The target is a VOC domain-containing protein from Burkholderiaceae.

Target sequence: MAKFQPDGWHTVTPRIVVRDPENLITFIKMVFQAQGEFRHGLPAEIMIGDSVVMVSGGDGLRDPMPAFLYVYVEDTDSTYQRAIAANAISLEVPADLPYGDRRAMVRDPWGNTWQIATHLRDFSAAGIQSKLAKDV

Starting minibinder sequence: MTEFTIIEDPVDLGGIQIVKLEDEDGDEWNLLVDPKDGKAYLFKKNKANEKPKGVAVDVSDDQLADVFDSGGDPEAFEEIIELVAEKLAE

This is the structural model for those sequences.
């Protein structure tokens, strides 16, 4: 039984192209506790949670460009602090948002933007209204 | 080989131990020890004109136990600091 996509991959896979893919891979592995290795001459296949992200250098056809990813993690605050320790710049400190995520945002040294979030609860429309009314 | 001094007490953030280091030029680095993958990660704090620099090394179960059972004792990190310094010199 041939499957049209490999086991362990999803229908959409992000690809990040940077000048220094090996050091970006180290950043991703430390910040997101990801698995995978740099590969000479081939894109790296980095597993963050259940998702593969491809990381490679530019080759004249695929130029480096900023990525912008929303990543769910078990603990936004510790992931955010690992990112800062690994030289990311804070764009948004961790905060609870009306739609039920605790979220931070950082920019890594290669120019990629990472939104780091933990889903705390599913809100109904009434629950969202309660959060917007600033119940203490 | 780069010589590092621990300049702040270790902290635990999300199950990862983080130690700030200073090299002999006065530049700051962060050492992170992750028990889930058994690795230590070293990153130089970026300056305006420097490319990001980092290394990763495997750490032993005994080294992990020393770090995580020590209650934040800086001496527990000395073997790992030697490993990352050796990796940088490669």
């Amino acid at each position: 039984m041939a499957k049209f996509q490999p086991d362990g991959w999803h229908t959409v896979t992000p690809r990040i192209v940077v000048r220094d893919p090996e050091n970006l891979i180290t950043f991703i592995k430390m910040v997101f506790q990801a698995q995978g290795e740099f590969r000479h001459g081939l894109p790296a296949e980095i597993m963050i949670g259940d998702s593969v992200v491809m990381v490679s250098g530019g080759d004249g056809l695929r130029d480096p460009m900023p990525a912008f990813l929303y990543v769910y993690v078990e603990d936004t605050d510790s992931t955010y602090q690992r990112a800062i320790a690994a030289n990311a710049i804070s764009l948004e400190v961790p905060a609870d948002l009306p739609y039920g995520d605790r979220r931070a945002m950082v920019r890594d040294p290669w120019g990629n933007t990472w939104q780091i979030a933990t889903h705390l609860r599913d809100f109904s429309a009434a629950g969202i209204q309660s959060k917007l009314a600033k119940d203490v | 080989m780069t010589e590092f001094t621990i300049i702040e007490d270790p902290v635990d953030l999300g199950g990862i131990q983080i130690v700030k280091l200073e090299d002999e030029d006065g530049d700051e680095w962060n050492l992170l020890v992750d028990p889930k993958d058994g690795k230590a990660y070293l990153f130089k704090k970026n300056k305006a004109n420097e490319k990001p620099k980092g290394v990763a090394v495997d750490v032993s179960d005994d080294q992990l136990a020393d770090v995580f059972d020590s209650g934040g004792d800086p001496e527990a990190f000395e073997e790992i600091i030697e490993l990352v310094a050796e990796k940088l010199a490669e």

Nothing here was measured in an experiment; the structures and the outcomes are all computational predictions.

## Candidate 1: position 32

The starting design served as the first reference. The mutation was L to K at position 32, on the binder's third strand, where the leucine lay against target M30 and R82. Under this variant, interaction with the target was predicted to be disfavoured, and L32 was kept. No reliable bound arrangement emerged, but a lysine would plausibly be ill suited to a site between a nonpolar methionine and a positively charged arginine.

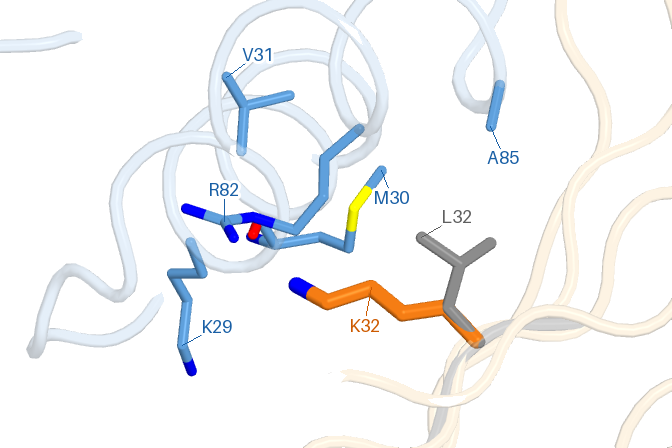
L to K at position 32, overlaid on the reference pose, with the old side chain in gray, the new one in orange and target residues, including M30 and R82, in blue. Each close-up shows one of several predicted models, with close polar atoms joined by dashes; some don't hold up in repeat predictions, and the text doesn't count them.

## Candidate 2: positions 30 and 32

This candidate combined N to S at position 30 with L to E at position 32. Binder N30 had touched target A85 and hydrogen-bonded to its backbone, while L32 had met target M30 and R82. Here the pair lowered predicted binding and was dropped. The binder could not be placed with confidence. Serine may be too short for the hydrogen bond, and a charge of either sign may be unwelcome at position 32, but the two effects were not separated.

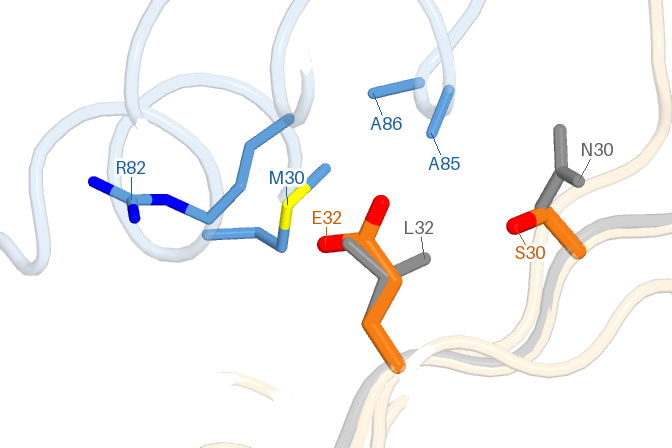
N to S at position 30 and L to E at position 32, overlaid on the reference pose near target M30, R82 and A85.

## Candidate 3: position 16

On the second strand, I to D at position 16 replaced a side chain resting against target R82. With this mutation, the modelled complex seemed about as tightly bound, and the reference stayed. The aspartate formed a salt bridge with R82. That pairing may have only repaid the lost nonpolar contact and the cost of drawing a charge away from water.

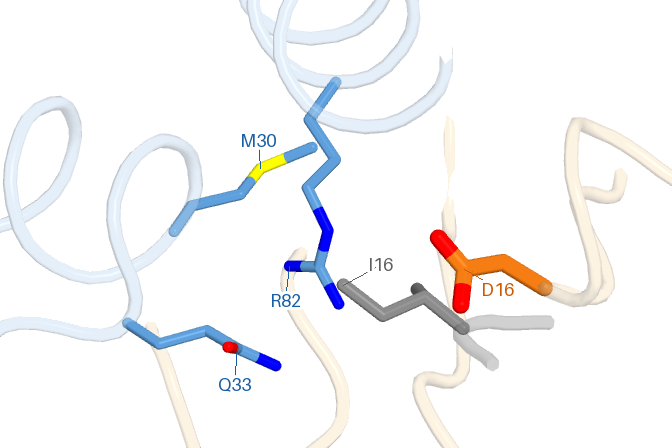
I to D at position 16, with target M30, Q33 and R82.

## Candidate 4: positions 18 and 37

I to L at position 18, on the second strand, came with D to Q at position 37, in a loop. I18 had made no consistent contact, and D37 had only grazed target Q35. Following these mutations, the binder was predicted to bind far more strongly, and it became the reference.

L18 reached target A85, while Q37 lay against target Q33 and hydrogen-bonded to the backbone of Q33 and A34. Binder L13 also gained contact with target R82. Leucine's different branching and glutamine's extra length probably helped close gaps, though neither mutation can take the credit alone.

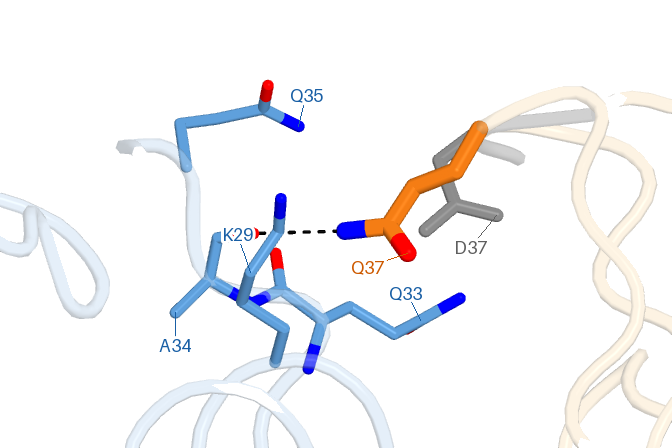
D to Q at position 37, with target Q33, A34 and Q35.

## Candidate 5: positions 34 and 36

The mutations were D to L at position 34, on the third strand, and K to T at position 36, in the following loop. D34 had hydrogen-bonded to target Q33, which K36 only brushed. Under this variant, the computed interaction was strongly disfavoured, and neither mutation was kept. There was no dependable model of the complex. Leucine's side chain cannot supply the aspartate's hydrogen bond, a possible cause, although the threonine may also have contributed.

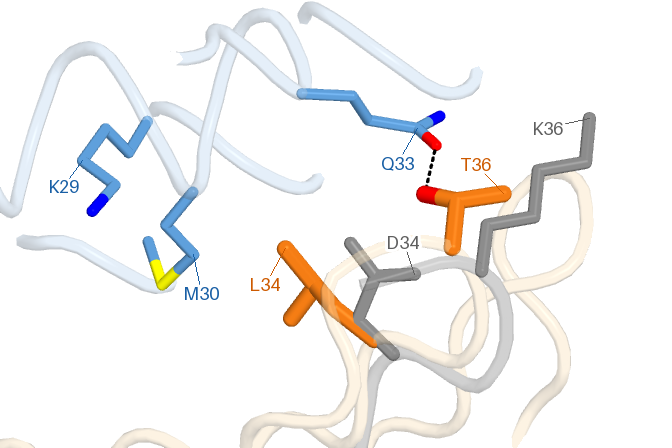
D to L at position 34 and K to T at position 36, with target K29, M30 and Q33.

## Candidate 6: position 37

Q to P at position 37 removed the glutamine that bonded to the backbone of target Q33 and A34. Here proline reduced predicted binding, so Q37 stayed. P37 found no lasting contact, and the hydrogen bond from binder D34 to target Q33 disappeared too. Proline has little reach and cannot donate a hydrogen bond, and its ring may have shifted the loop.

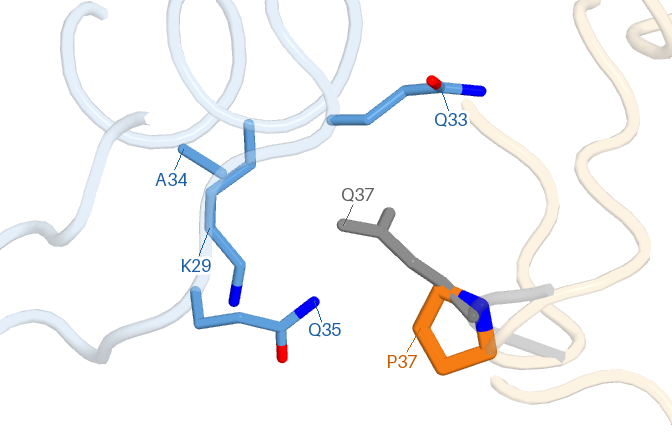
Q to P at position 37, with target Q33, A34 and Q35.

## Candidate 7: position 41

On the fourth strand, Y to E at position 41 replaced a ring lying against target T26 and M30. With glutamate, the modelled complex seemed far more loosely bound, and the tyrosine was retained. E41 still touched both residues and binder I16 gained contact with target M30, but binder D34 and Q37 lost their hold on target Q33. A carboxylate was probably a poor cover for this largely nonpolar patch, and the disturbance appeared to spread to neighbouring contacts.

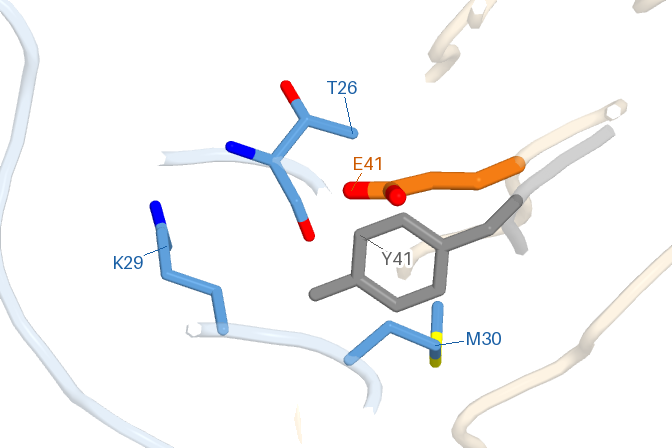
Y to E at position 41, with target T26, K29 and M30.

## Candidate 8: position 54

G to P at position 54 altered a loop residue that had scarcely reached target N23. Following this mutation, the binder was expected to bind much more strongly, and it became the reference. P54 settled against N23 and T26 on a target helix. Its ring supplied surface that glycine lacks, and probably also stiffened the loop, reducing the cost of ordering it on binding.

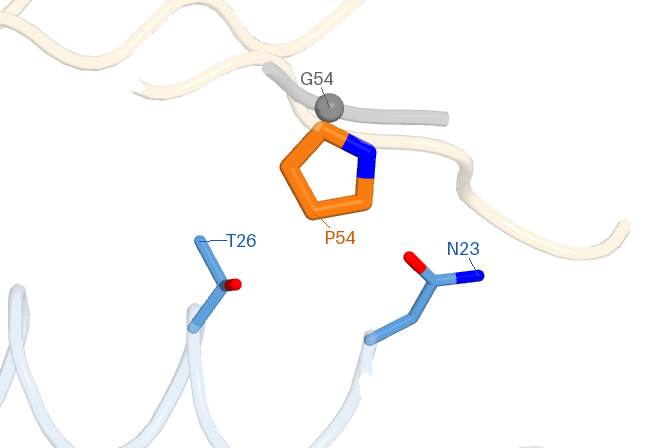
G to P at position 54, with target N23 and T26.

## Candidate 9: position 37

The mutation was Q to I at position 37. In this reference, the glutamine touched target Q33 and hydrogen-bonded to the backbone of A34. Under the isoleucine variant, interaction was predicted to be disfavoured, and the reference held. I37 made no stable contact, although binder K51 picked up target W110. A shorter, beta-branched side chain may be unable to span the gap, so hydrophobicity alone did not appear sufficient here.

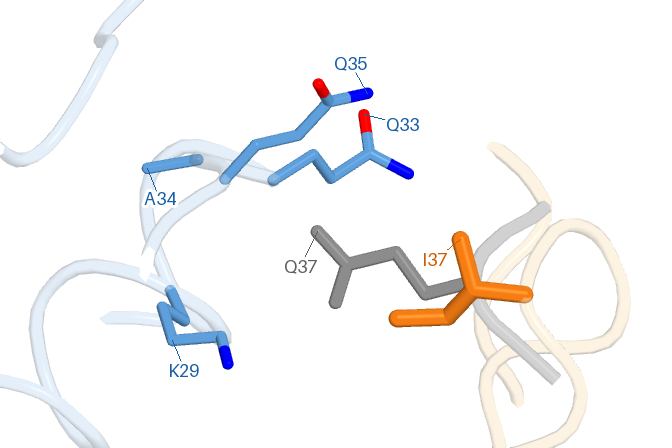
Q to I at position 37, with target Q33, A34 and Q35.

## Candidate 10: position 46

N to E at position 46 changed a loop residue that leaned on target N87 and hydrogen-bonded to it through the binder's backbone. Here the mutation kept predicted binding roughly steady and was not adopted. E46 preserved the hydrogen bond but lost the packing, suggesting that the main chain mattered more than the side chain at this position.

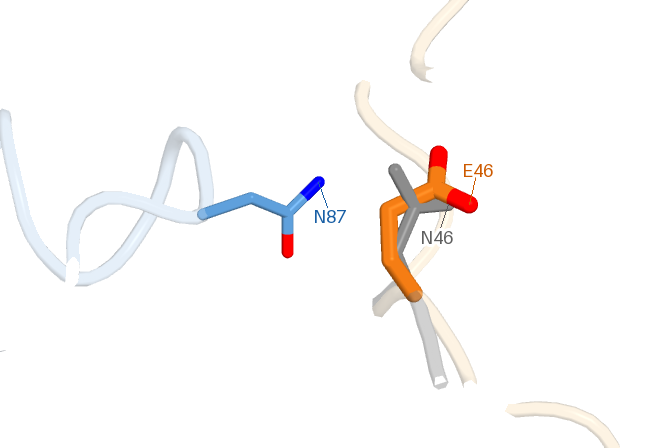
N to E at position 46, with target N87.

## Candidate 11: position 41

Y to F at position 41 took the hydroxyl off the ring covering target T26 and M30. With phenylalanine, the computed complex seemed about as tightly bound, and Y41 remained. F41 held both contacts, so the hydroxyl appeared dispensable. Elsewhere, binder K39 came near the like-charged target K29, and binder Q37 lost its bond to the backbone of target A34, without an evident net penalty.

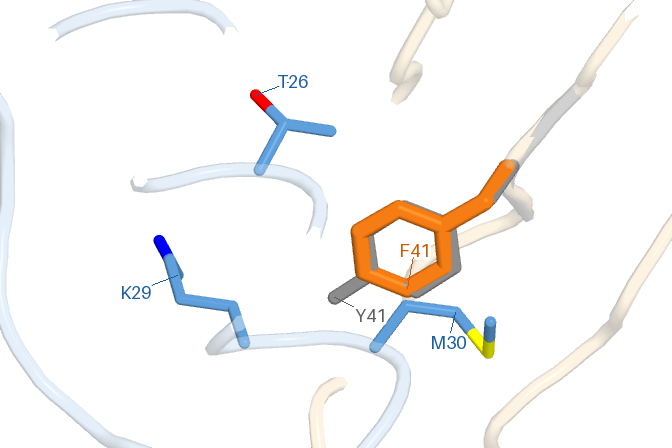
Y to F at position 41, with target T26, K29 and M30.

## Candidate 12: position 37

Q to F at position 37 put an aromatic ring in place of the glutamine that met target Q33 and bonded to the backbone of A34. Following this mutation, the binder was predicted to bind more strongly, and it became the reference. F37 lay against target Q33 and Q35, and binder D34 added packing against Q33. The broad ring probably had the reach that proline and isoleucine lacked, and covered enough of this target loop to outweigh the lost hydrogen bond.

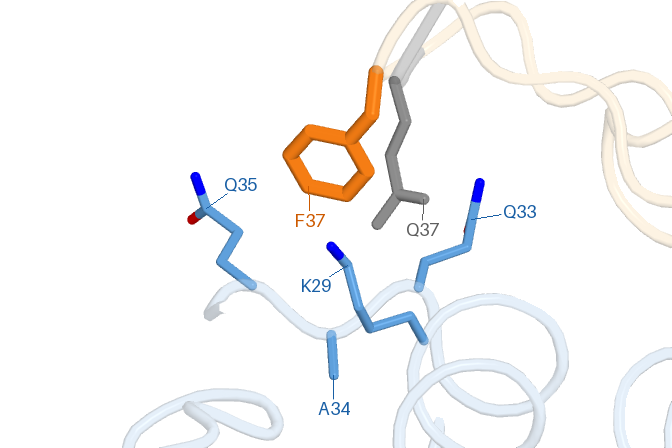
Q to F at position 37, with target Q33, A34 and Q35.

## Candidate 13: position 16

The mutation was I to P at position 16, where the isoleucine now touched target Q33 as well as R82. Under this variant, the modelled interaction was disfavoured, and I16 was kept. P16 retained both contacts and binder K36 gained one with Q33, but binder L32 came away from target A85. Proline lacks the backbone NH used in strand pairing, so it may have distorted the sheet in a way that aspartate had not.

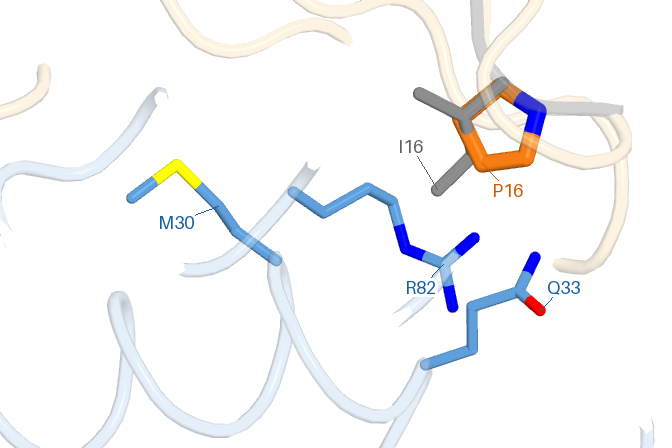
I to P at position 16, with target M30, Q33 and R82.

## Candidate 14: positions 16 and 41

I to Y at position 16 was paired with Y to L at position 41. I16 had contacted target Q33 and R82, and Y41 target T26 and M30. Here the pair sharply lowered predicted binding and was set aside.

Y16 touched target M30 and R82, and L41 kept the tyrosine's partners. However, binder D34 lost both its hydrogen bond and its packing with target Q33, and binder F43 lost target M30. Moving bulk from one side of that methionine to another may have upset the fit, though neither mutation was tested alone.

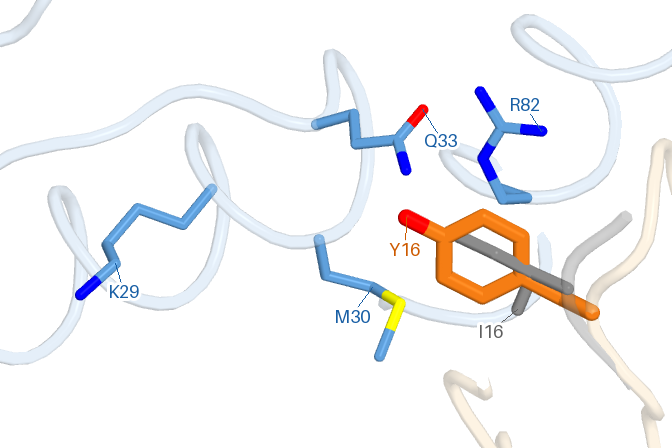
I to Y at position 16, with target M30, Q33 and R82.

## Candidate 15: positions 43 and 54

This candidate carried F to Y at position 43, on the fourth strand, and P to D at position 54. F43 had rested on target M30 and A86, and P54 on target N23 and T26. With both mutations, the modelled complex seemed much more loosely bound, and the reference stayed.

Y43 kept the phenylalanine's contacts, whereas D54 made no persistent contact and binder D34 stopped packing against target Q33. Losing the proline was a plausible cause, given the result with glycine there, but a cost from the added hydroxyl could not be excluded.

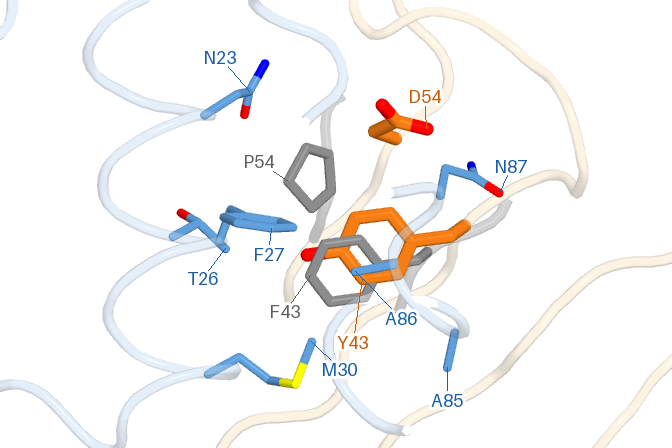
F to Y at position 43 and P to D at position 54, with target N23, T26, M30 and A86.

## Candidate 16: positions 32 and 41

L to Q at position 32 came with Y to R at position 41. Both old residues had touched target M30, with L32 also meeting target A85 and Y41 target T26. Following these mutations, the binder was expected to bind far more weakly, and neither was kept. Its placement was too uncertain to assign contacts. Polar groups around the methionine, or arginine's charge near target K29, could explain the combined result.

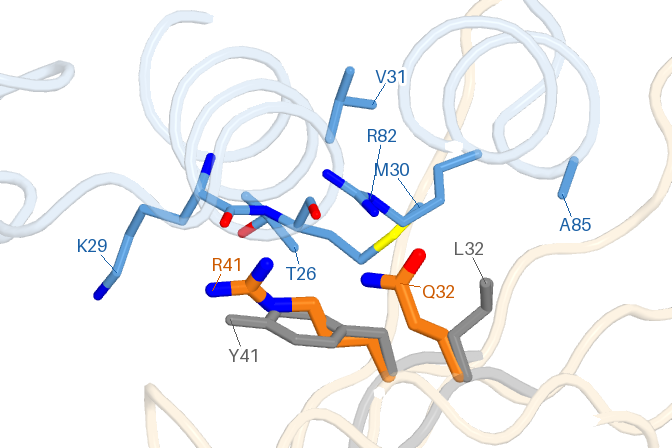
L to Q at position 32 and Y to R at position 41, overlaid on the reference pose near target T26, K29, M30 and A85.

## Candidate 17: position 43

F to R at position 43 replaced the ring that bridged target M30 and A86. Under this variant, interaction was predicted to be heavily disfavoured, and F43 was retained. R43 still touched M30 and hydrogen-bonded to target N23, but left A86. Binder Y41 gained target K29, while binder L32 lost target A85 and binder P52 lost target W110. The new hydrogen bond apparently could not compensate for a flat, nonpolar ring between the helices.

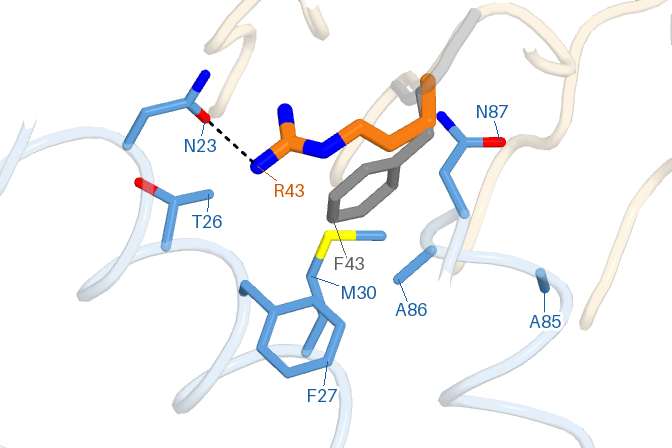
F to R at position 43, with target N23, M30 and A86.

## Candidate 18: position 53

K to R at position 53 changed a loop residue in only glancing contact with target N23. Here the mutation left computed binding about level, and K53 stayed. The arginine also just skimmed N23, so exchanging one positive side chain for another probably altered little.

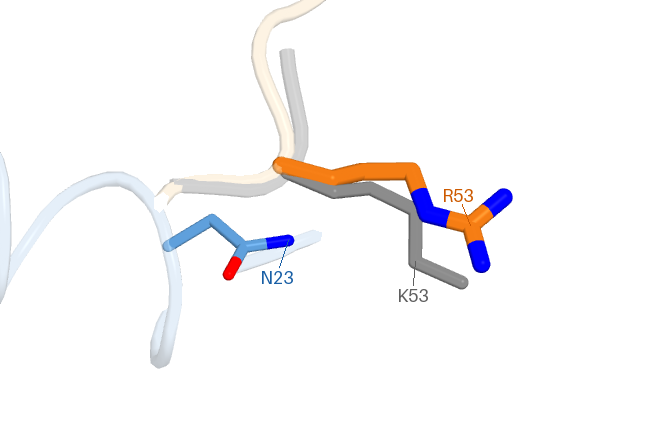
K to R at position 53, with target N23.

## The design carried forward

Candidate 12 ranked best overall, with a confidently modelled interface and far better predicted binding than the start. It differed from the start by I to L at position 18, D to F at position 37 and G to P at position 54.

Final sequence: MTEFTIIEDPVDLGGIQLVKLEDEDGDEWNLLVDPKFGKAYLFKKNKANEKPKPVAVDVSDDQLADVFDSGGDPEAFEEIIELVAEKLAE

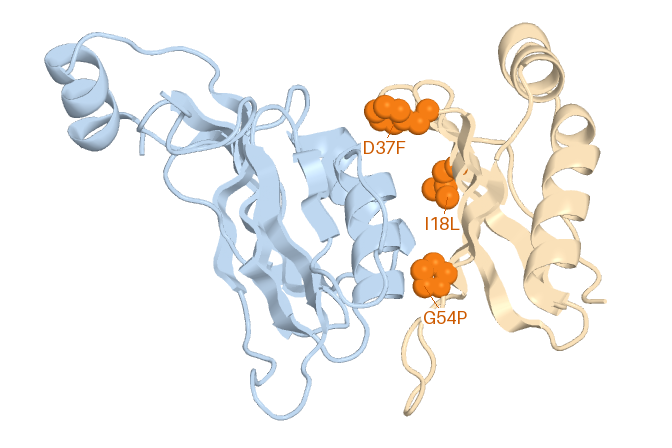
The whole final complex, with the target in pale blue, the binder in pale orange and side chains that differ from the start as orange spheres.

## What the predictions favoured

The predictions favoured a nonpolar sheet face over the target's helices, with binder L18, L32, Y41 and F43 covering target T26, M30, A85 and A86. Leucine suited position 32, phenylalanine position 43, and either tyrosine or phenylalanine position 41. In the binder's loops, they preferred proline at 54, against target N23 and T26, and a side chain with reach at 37, where phenylalanine against target Q33 and Q35 surpassed glutamine.

Around this face, the best model kept hydrogen bonds from binder N30 to the backbone of target A85, from binder D34 to target Q33, and from the binder backbone at 44 and 46 to target N87, though their individual worth was not isolated. Aspartate at 16, glutamate at 46 and arginine at 53 were tolerated without clear gain. The predictions argued against charged side chains at binder positions 32, 41 and 43, proline at 16, and proline or isoleucine at 37.